# Designing a nanobody against a HoxA-like transcriptional regulator

The target is a HoxA-like transcriptional regulator from Halobacteria, possibly a single domain of it.

Target sequence: MENSHEGNAGPTVLVVDDEQELADLYADYIEDRYTVLTAYSGPAALEKLSTDVDVVLLDRRMPELSGDEVLERIRASDADCRVVFVTAVDPGPDTIDLPFDDYLVKPVDRSTVVDAIERMLHRNTYDERLMEVVNLASRMATLESKMDIEELEDSDEYVALRKRLADLRSETGLDGLEDDIYSELTAEKMRVLLD

Starting nanobody, numbered sequentially along the chain: QVQLQESGGGLVQTGGSLRLSCKASGRTSSIYNTAWSRQAPGKQREFVASINVDSGRAYYSGSVKGRFTVSRDNAKETVYLQMNDLKPEDSAVYYCAALVRTPVASGYRFSYYWGRGTQVTVSS

Computed backbone of the complex, before any changes:
Amino acid sequence: MENSHEGNAGPTVLVVDDEQELADLYADYIEDRYTVLTAYSGPAALEKLSTDVDVVLLDRRMPELSGDEVLERIRASDADCRVVFVTAVDPGPDTIDLPFDDYLVKPVDRSTVVDAIERMLHRNTYDERLMEVVNLASRMATLESKMDIEELEDSDEYVALRKRLADLRSETGLDGLEDDIYSELTAEKMRVLLD
Amino acid sequence: QVQLQESGGGLVQTGGSLRLSCKASGRTSSIYNTAWSRQAPGKQREFVASINVDSGRAYYSGSVKGRFTVSRDNAKETVYLQMNDLKPEDSAVYYCAALVRTPVASGYRFSYYWGRGTQVTVSS
């Protein structure tokens, strides 16, 4: 057996669509990067759901058990996974109450599916790194309030904090995210923290 | 990349009126719909009303239809919820949410951005 089904430590993605050829296509798009499970129905998806599944790609319109019902069951369970709808159905007025993490409208290509999975896998990481950036910036601001420029330049702590902040910004691509989540949260939290 | 701020909540007597505002900032041109949802303590969040940005078409839950009106001021990037004939069961935290449509290589991605909420309390 020469495939990735051997349960490597990488992320696990469950693809759910009652159109078998489409579920298999999405699996082909991503099997070189992830451990991929497929399910062709809502009940089959729930049987394959486990604490090891990181991301679910979920069609909304399925016979027997709809994607909306599957999502509600996932959220009622112990599973801690991100759920991306991948569906031909446009979001309606009632979608606001469905607890999905992302919503893609078919048709979708390989890059779109991969990008969605990567956003889901890095969402918790982004939140953690954003909070670390805020904490580092707060510590730097505290030192700046107590020291002049010459003292700061000679401070091993300040130099280390500045380097770590630069490293984190590079690792997360914060320049690309600053006008999204980071800039609103950081500016408000920085004002509060610096008081 | 869309930020929302609700305002206009407060205490009002049964039969009274309030007007909620939801001001959007950031990349507001990507907003497809703006919606109001509400959550009372110990209850599930429920849809109240929504408005499509381009068409201006509005939708309402059955519990508020005829009493609430959603509208949009494009120049101010603000969506309003006019709430008339308020009842104690309308008491809740009201959230606005923007449904953002982002083009991708061959389709669309939709995601919600949420405001912090504003409390509405209707006294008997």
């Amino acid at each position: 057996m020469e495939n990735s089904h051997e349960g490597n430590a990488g992320p696990t993605v469950l693809v759910v669509d009652d159109e078998q050829e489409l579920a298999d296509l999405y699996a082909d798009y991503i099997e070189d990067r992830y451990t991929v499970l497929t399910a062709y129905s809502g009940p089959a998806a729930l049987e394959k759901l486990s604490t090891d599944v990181d991301v679910v790609l979920l069609d909304r319109r399925m016979p027997e058990l709809s994607g909306d019902e599957v999502l509600e069951r996932i959220r009622a369970s112990d599973a801690d996974c991100r759920v991306v709808f991948v569906t031909a159905v446009d979001p309606g007025p009632d979608t606001i109450d469905l607890p999905f993490d992302d919503y893609l409208v078919k048709p979708v290509d390989r890059s779109t599916v991969v990008d969605a999975i990567e956003r889901m896998l890095h969402r918790n990481t982004y939140d953690e790194r954003l909070m670390e950036v805020v904490n580092l910036a707060s510590r730097m601001a505290t030192l700046e309030s107590k020291m002049d420029i010459e003292e700061l330049e000679d401070s091993d702590e300040y130099v280390a904090l500045r380097k770590r902040l630069a490293d984190l910004r590079s690792e997360t691509g914060l320049d690309g995210l600053e006008d999204d989540i980071y800039s609103e949260l950081t500016a408000e939290k920085m004002r509060v923290l610096l008081d | 990349q869309v930020q929302l701020q609700e305002s206009g909540g407060g205490l009002v007597q049964t039969g009274g009126s309030l007007r909620l505002s939801c001001k959007a900032s950031g990349r507001t041109s990507s907003i497809y719909n703006t919606a109001w949802s509400r959550q009372a303590p110990g209850k599930q969040r429920e849809f109240v009303a929504s408005i499509n940005v381009d068409s201006g078409r509005a939708y309402y839950s059955g519990s508020v239809k005829g009493r609430f009106t959603v509208s949009r001021d494009n120049a101010k990037e603000t969506v309003y919820l006019q709430m008339n004939d308020l009842k104690p069961e309308d008491s809740a935290v009201y959230y606005c949410a923007a449904l953002v449509r982002t083009p991708v290589a061959s389709g669309y991605r939709f995601s919600y951005y949420w405001g912090r909420g504003t409390q509405v309390t209707v006294s008997s």

All structures and outcomes here come from computation, and none is measured in the laboratory.

## Leucine in place of Tyr108, phenylalanine in place of Tyr112

What happens when the starting binder, the current lead, gives up two CDR3 tyrosines?

Prediction: Affinity falls sharply, and the variant has no reliable binding pose. In the lead, Tyr108 forms a backbone-to-backbone hydrogen bond with target Val105. Tyr112 rests against target Thr95, Ile96 and Phe100 and hydrogen-bonds to the Ile96 backbone. Losing its hydroxyl may matter, but either mutation could be responsible.

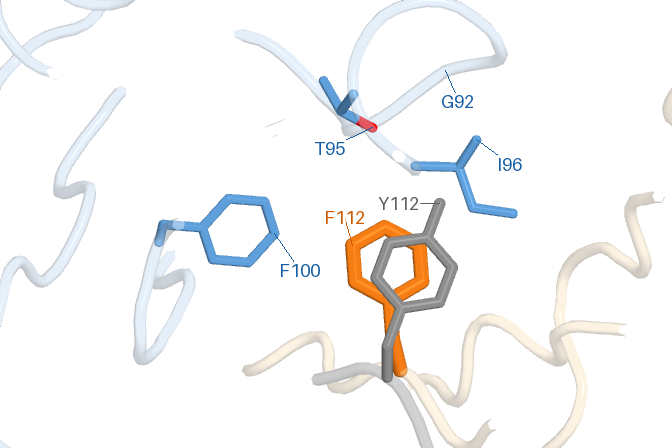
Phenylalanine in place of Tyr112 near target Thr95, Ile96 and Phe100, with the old side chain gray, the new one orange and target residues blue. In every panel, a dashed line is a polar contact in that particular model; the text follows the consensus of the predictions, so the two can differ.

## Leucine in place of Ala35, valine in place of Ala105

Is there room to enlarge these alanines in CDR1 and CDR3?

Prediction: The variant comes out far behind, with no dependable pose. Binder Ala35 only grazes target Ile96, and Ala105 brushes target Asp109, Ser111 and Thr112. Crowding is possible, since light contact need not mean spare room.

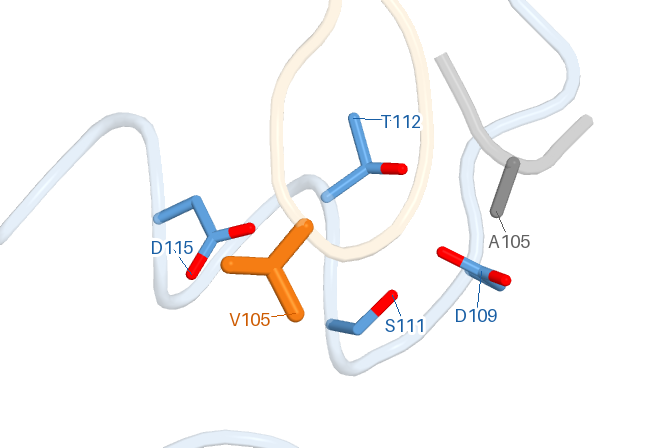
Valine in place of Ala105, beside target Asp109, Ser111, Thr112 and Asp115.

## Leucine in place of Phe110

Can a smaller hydrophobic side chain do this CDR3 ring's job?

Prediction: Affinity decreases steeply, and the model cannot place the binder with confidence. Phe110 lies against target Pro91, Tyr103 and Val105, while its backbone hydrogen-bonds with that of Tyr103. Leucine probably cannot cover this patch as a broad, flat ring does.

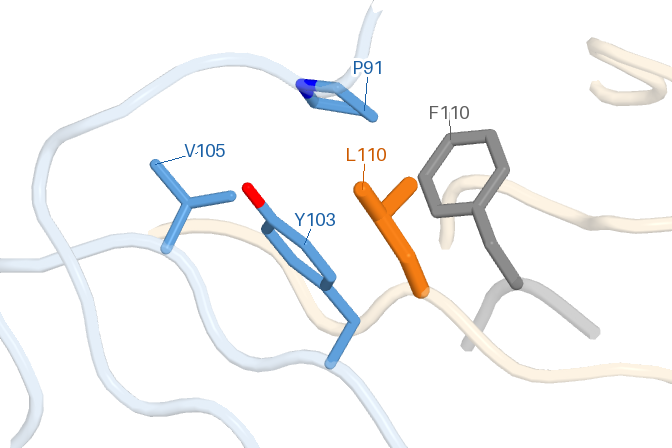
Leucine in place of Phe110, with target Pro91, Tyr103 and Val105.

## Proline in place of Ser106, leucine in place of Gly107

How does CDR3 respond to two larger, nonpolar residues side by side?

Prediction: Affinity drops a long way, leaving no trustworthy pose. Binder Ser106 hydrogen-bonds to the backbone of target Pro107 and Asp109, and Gly107 skims target Val105 and Pro107. Proline removes a hydroxyl and constrains the loop, while leucine adds bulk; either might disturb the fit.

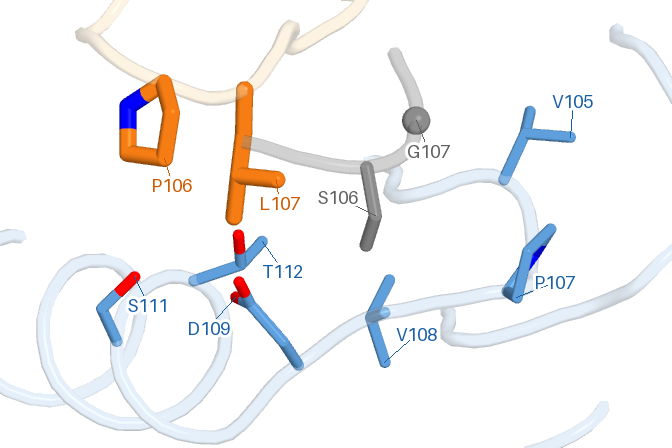
Proline in place of Ser106 and leucine in place of Gly107, near target Val105, Pro107 and Asp109.

## Glycine in place of Ser50, leucine in place of Ser106

What comes of shrinking a CDR2 serine and making a CDR3 serine hydrophobic?

Prediction: Affinity increases, and this variant becomes the current lead. Leu106 trades the serine's hydrogen bonds for packing against target Pro107, whose ring suits a nonpolar neighbor. Ser50 only grazes target Pro93, and Gly50 makes no consistent contact. The pose shifts, settling binder Ala35 against target Ile96 and bringing binder Arg109 near the like-charged target Arg123. Neither mutation can be credited alone.

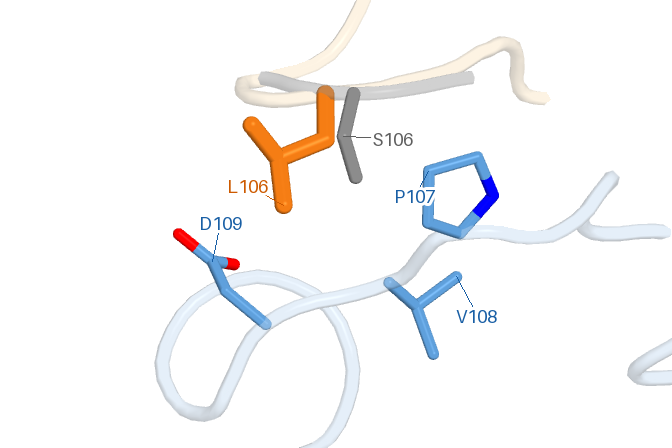
Leucine in place of Ser106, with target Pro107, Val108 and Asp109.

## Leucine in place of Tyr108, glutamate in place of Arg109

With target arginines nearby, how does a CDR3 charge reversal fare alongside a tyrosine swap?

Prediction: This variant lands far behind and lacks a credible pose. Although binder Arg109 is close to target Arg119 and Arg123, it forms a salt bridge with target Asp102 and packs against Asp102, Leu104 and Arg119. Glutamate would likely repel Asp102. However, Leu108, at the position that pairs with target Val105, also appears in an earlier large loss, so the cause is uncertain.

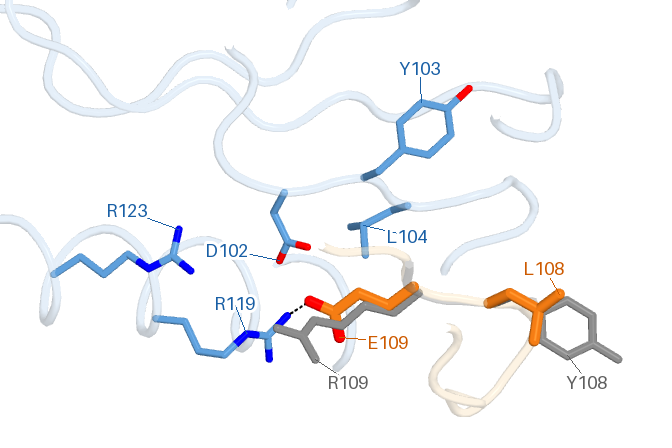
Glutamate in place of Arg109 and leucine in place of Tyr108, near target Asp102, Leu104, Arg119 and Arg123.

## Lysine in place of Asn33

Does a long, charged side chain suit this CDR1 position?

Prediction: Affinity falls heavily, and no convincing pose emerges. Asn33 makes only glancing contact with target Pro91, which explains little. Perhaps the proline-rich surface there cannot accommodate lysine's length or charge.

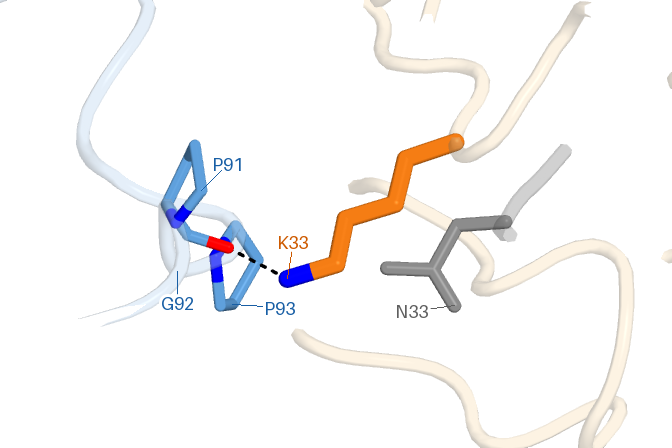
Lysine in place of Asn33, near target Pro91, Gly92 and Pro93.

## Serine in place of Gly107

What does a small polar side chain do here in CDR3?

Prediction: Affinity rises, making this the current lead. Where glycine merely skims target Val105 and Pro107, Ser107 hydrogen-bonds to the Val105 backbone. Serine seems to supply a polar partner while demanding little space.

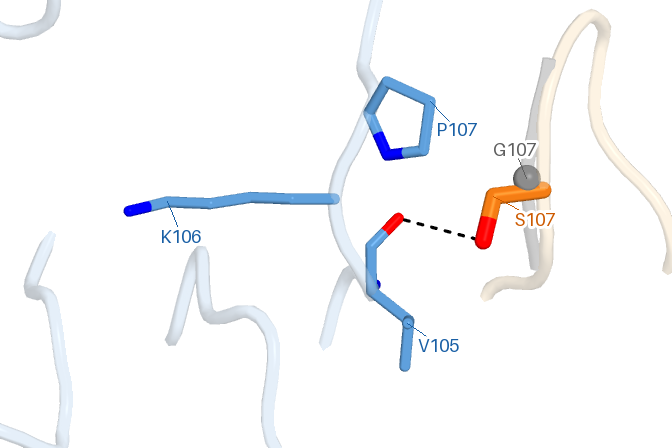
Serine in place of Gly107, with target Val105, Lys106 and Pro107.

## Phenylalanine in place of Tyr59, methionine in place of Ala97

How do more hydrophobic residues in CDR2 and CDR3 affect the fit?

Prediction: A large decrease in affinity follows, with no reliable pose. Binder Tyr59 leans on target Pro93, and Ala97 on target Ile96. Phenylalanine keeps the ring, whereas methionine needs much more room than alanine, so crowding is plausible, though the two effects cannot be separated.

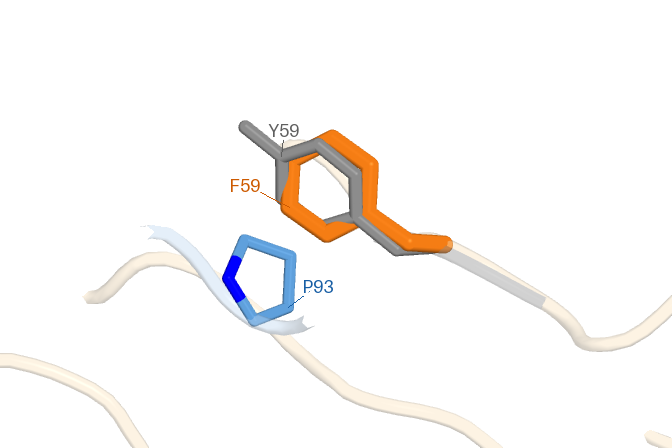
Phenylalanine in place of Tyr59, beside target Pro93.

## Leucine in place of Ala35

What does this CDR1 mutation do by itself?

Prediction: Affinity is essentially unchanged, and the current lead stays. Leu35 packs against target Ile96 as alanine does, but the pose moves. Binder Tyr32 gains contacts with target Pro91, and Asn33 with Ile96. Meanwhile binder Ser37 and Phe47 lose hydrogen bonds to target Asp97, and Ala97 leaves Ile96. Gains and losses appear to cancel. This casts suspicion on Val105 in the earlier paired variant, although the lead has changed since.

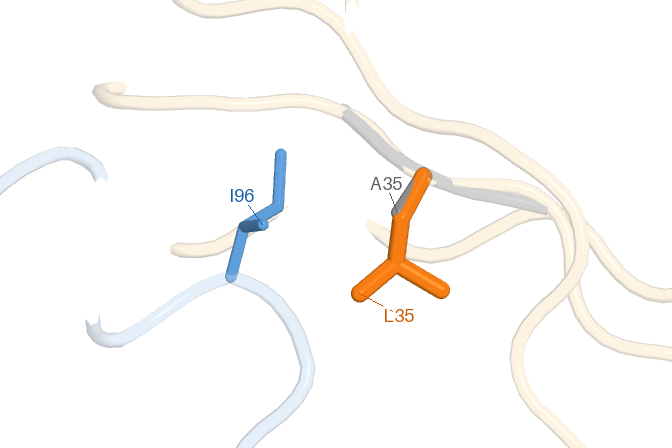
Leucine in place of Ala35, beside target Ile96.

## Isoleucine in place of Leu99

Does moving a side-chain branch matter at this CDR3 position?

Prediction: The variant comes out ahead and takes over as the current lead. Leu99 touches target Pro91, whereas Ile99 packs against target Ile96. In CDR1, Tyr32 gains a hydrogen bond to target Asp90, and Asn33 bonds to the Pro91 backbone and rests on Pro93. This closer fit apparently outweighs losing Arg109's packing against target Asp102 and Tyr112's hydrogen bond to Ile96.

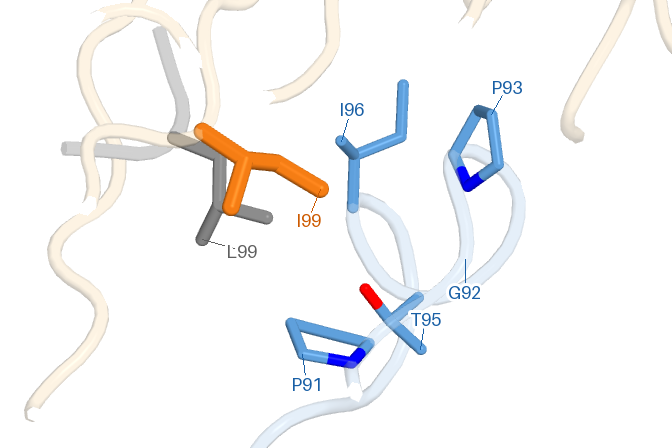
Isoleucine in place of Leu99, with target Pro91, Pro93, Thr95 and Ile96.

## Threonine in place of Ser107

What difference does one extra methyl group make in CDR3?

Prediction: Affinity decreases, so serine stays. In the current lead, Ser107 hydrogen-bonds to the backbone of target Val105 and Lys106 and touches Pro107. Threonine keeps only the Val105 bond and packs against that residue instead. Binder Val104 loses target Thr112, and Leu106 loses Pro107, suggesting that the branch nudges the loop out of position.

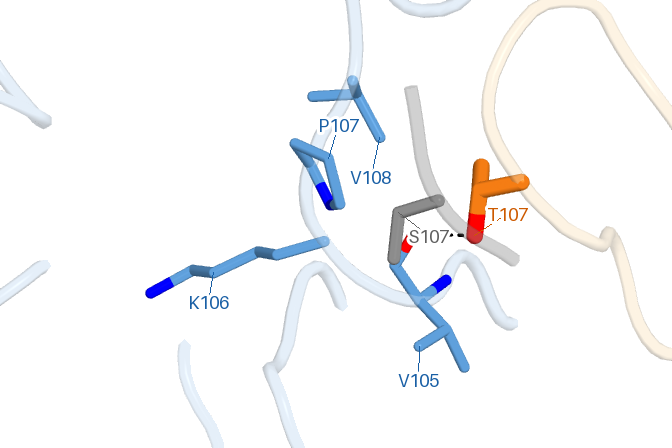
Threonine in place of Ser107, with target Val105, Lys106 and Pro107.

## Serine in place of Gly50, glycine in place of Tyr108

What if CDR2 regains its serine while CDR3 sheds a side chain?

Prediction: Affinity falls substantially. Position 50 grazes target Pro93 either way, and Gly108 keeps the backbone bond with target Val105. Binder Ser107 gains contacts with Val105 and Pro107, but Tyr32 loses its bond to target Asp90, and Asn33 loses Pro91 and Pro93. Glycine may loosen CDR3, or serine may displace CDR1; the contacts do not say which.

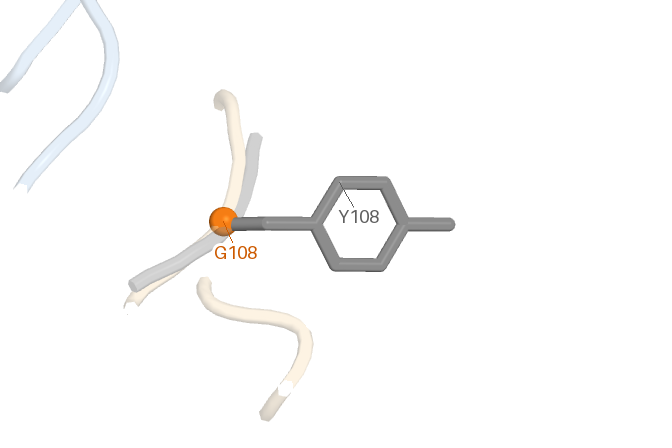
Glycine in place of Tyr108, with no target residue close enough to be drawn.

## Tryptophan in place of Tyr32, lysine in place of Ser107

How do a larger CDR1 ring and an added CDR3 charge fare together?

Prediction: The variant finishes well behind, by a large margin. Tyr32 hydrogen-bonds to target Asp90 and packs on Pro91; tryptophan instead packs on Asp90 and bonds to the Pro91 backbone. Lys107 exchanges serine's backbone bonds for a salt bridge with target Asp109 and a hydrogen bond to Thr112. Binder Ile99 gains Pro91, but Val104 loses Thr112, and Leu106 loses Pro107 and Asp109. The new contacts seem insufficient compensation, though either mutation could be at fault.

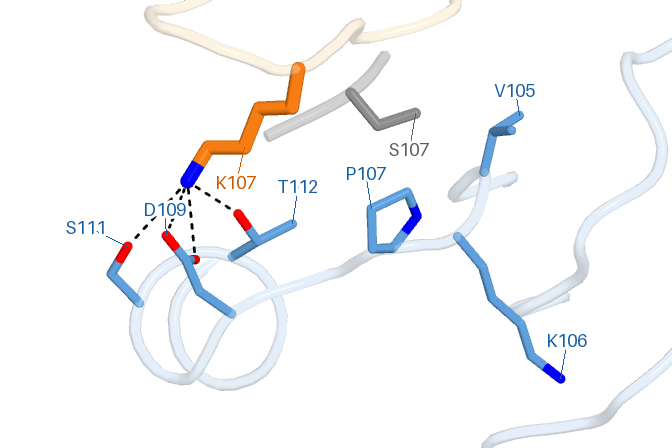
Lysine in place of Ser107, near target Val105, Pro107, Asp109 and Thr112.

## Threonine in place of Val104

Does this CDR3 position distinguish a methyl from a hydroxyl?

Prediction: Affinity holds about level, and the current lead is retained. Both similarly shaped residues pack against target Thr112, although binder Ser107 loses contact with target Pro107. Shape may count for more than polarity here.

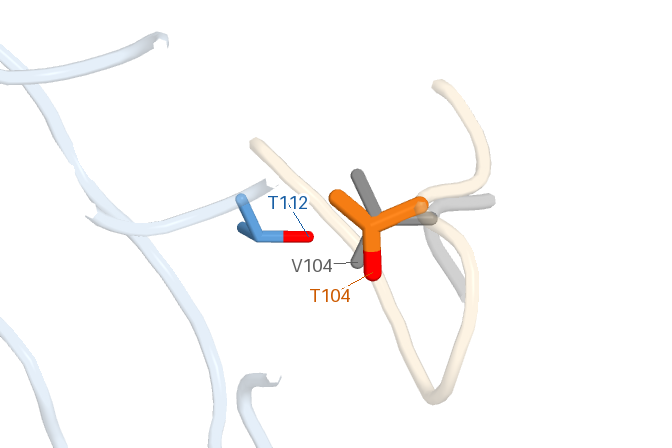
Threonine in place of Val104, beside target Thr112.

## Phenylalanine in place of Ala35, valine in place of Ile51

What follows from adding a ring in CDR1 and trimming CDR2?

Prediction: Affinity decreases greatly, so the current lead stands. Ala35 touches target Pro93 and Ile96, but phenylalanine keeps only Ile96. Ile51's faint contact with Pro93 fades with valine. The pose shifts, and binder Tyr32 loses its bond to target Asp90, while Asn33 loses Pro91 and Pro93. The ring may exceed a space that tolerates leucine, though valine could contribute.

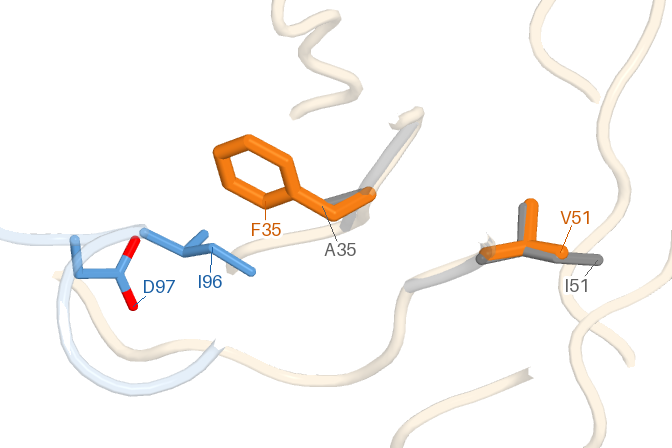
Phenylalanine in place of Ala35 and valine in place of Ile51, with target Ile96 and Asp97.

## The resulting design

The best design has glycine in place of Ser50, isoleucine in place of Leu99, leucine in place of Ser106 and serine in place of Gly107. It comes out far ahead of the starting nanobody in the prediction, with a confidently modelled interface.

Final sequence: QVQLQESGGGLVQTGGSLRLSCKASGRTSSIYNTAWSRQAPGKQREFVAGINVDSGRAYYSGSVKGRFTVSRDNAKETVYLQMNDLKPEDSAVYYCAAIVRTPVALSYRFSYYWGRGTQVTVSS

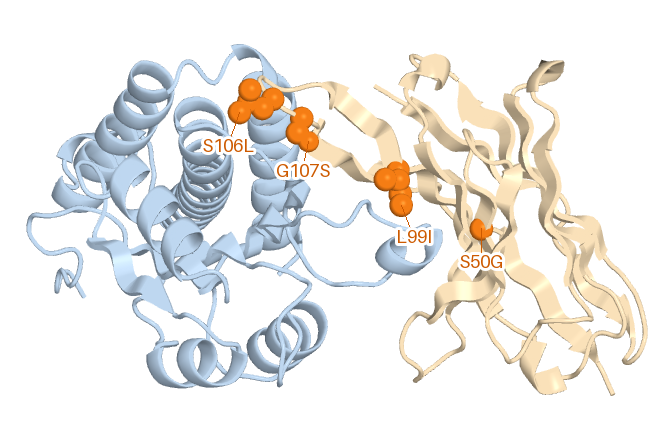
The whole final complex, with the target pale blue, the binder pale orange and side chains that differ from the start as orange spheres.

## What this target wants from a binder

The predictions favor nonpolar packing around target Pro93 and Ile96. Binder Ala35, Phe47, Ala97, Ile99, Tyr112 and Trp114 surround Ile96, while Tyr59 rests on Pro93. At the edges, binder Tyr32, Asn33 and Ser37 supply hydrogen bonds to target Asp90, the Pro91 backbone and Asp97, respectively.

Along the target's Asp102 to Val105 strand, the favored designs pair backbones through binder Tyr108 and Phe110, with an aromatic ring at 110 and a positive charge at 109 facing Asp102. Nearby, they place leucine at 106 against target Pro107, a small hydrogen-bonding serine at 107, and valine or threonine at 104 against target Thr112.

The predictions argue against lysine at binder position 33, leucine at 110 and threonine at 107. Paired mutations also suggest, less firmly, avoiding replacement of Tyr108, charge reversal at 109, a ring at 35 and extra bulk at 97, 105 or 107.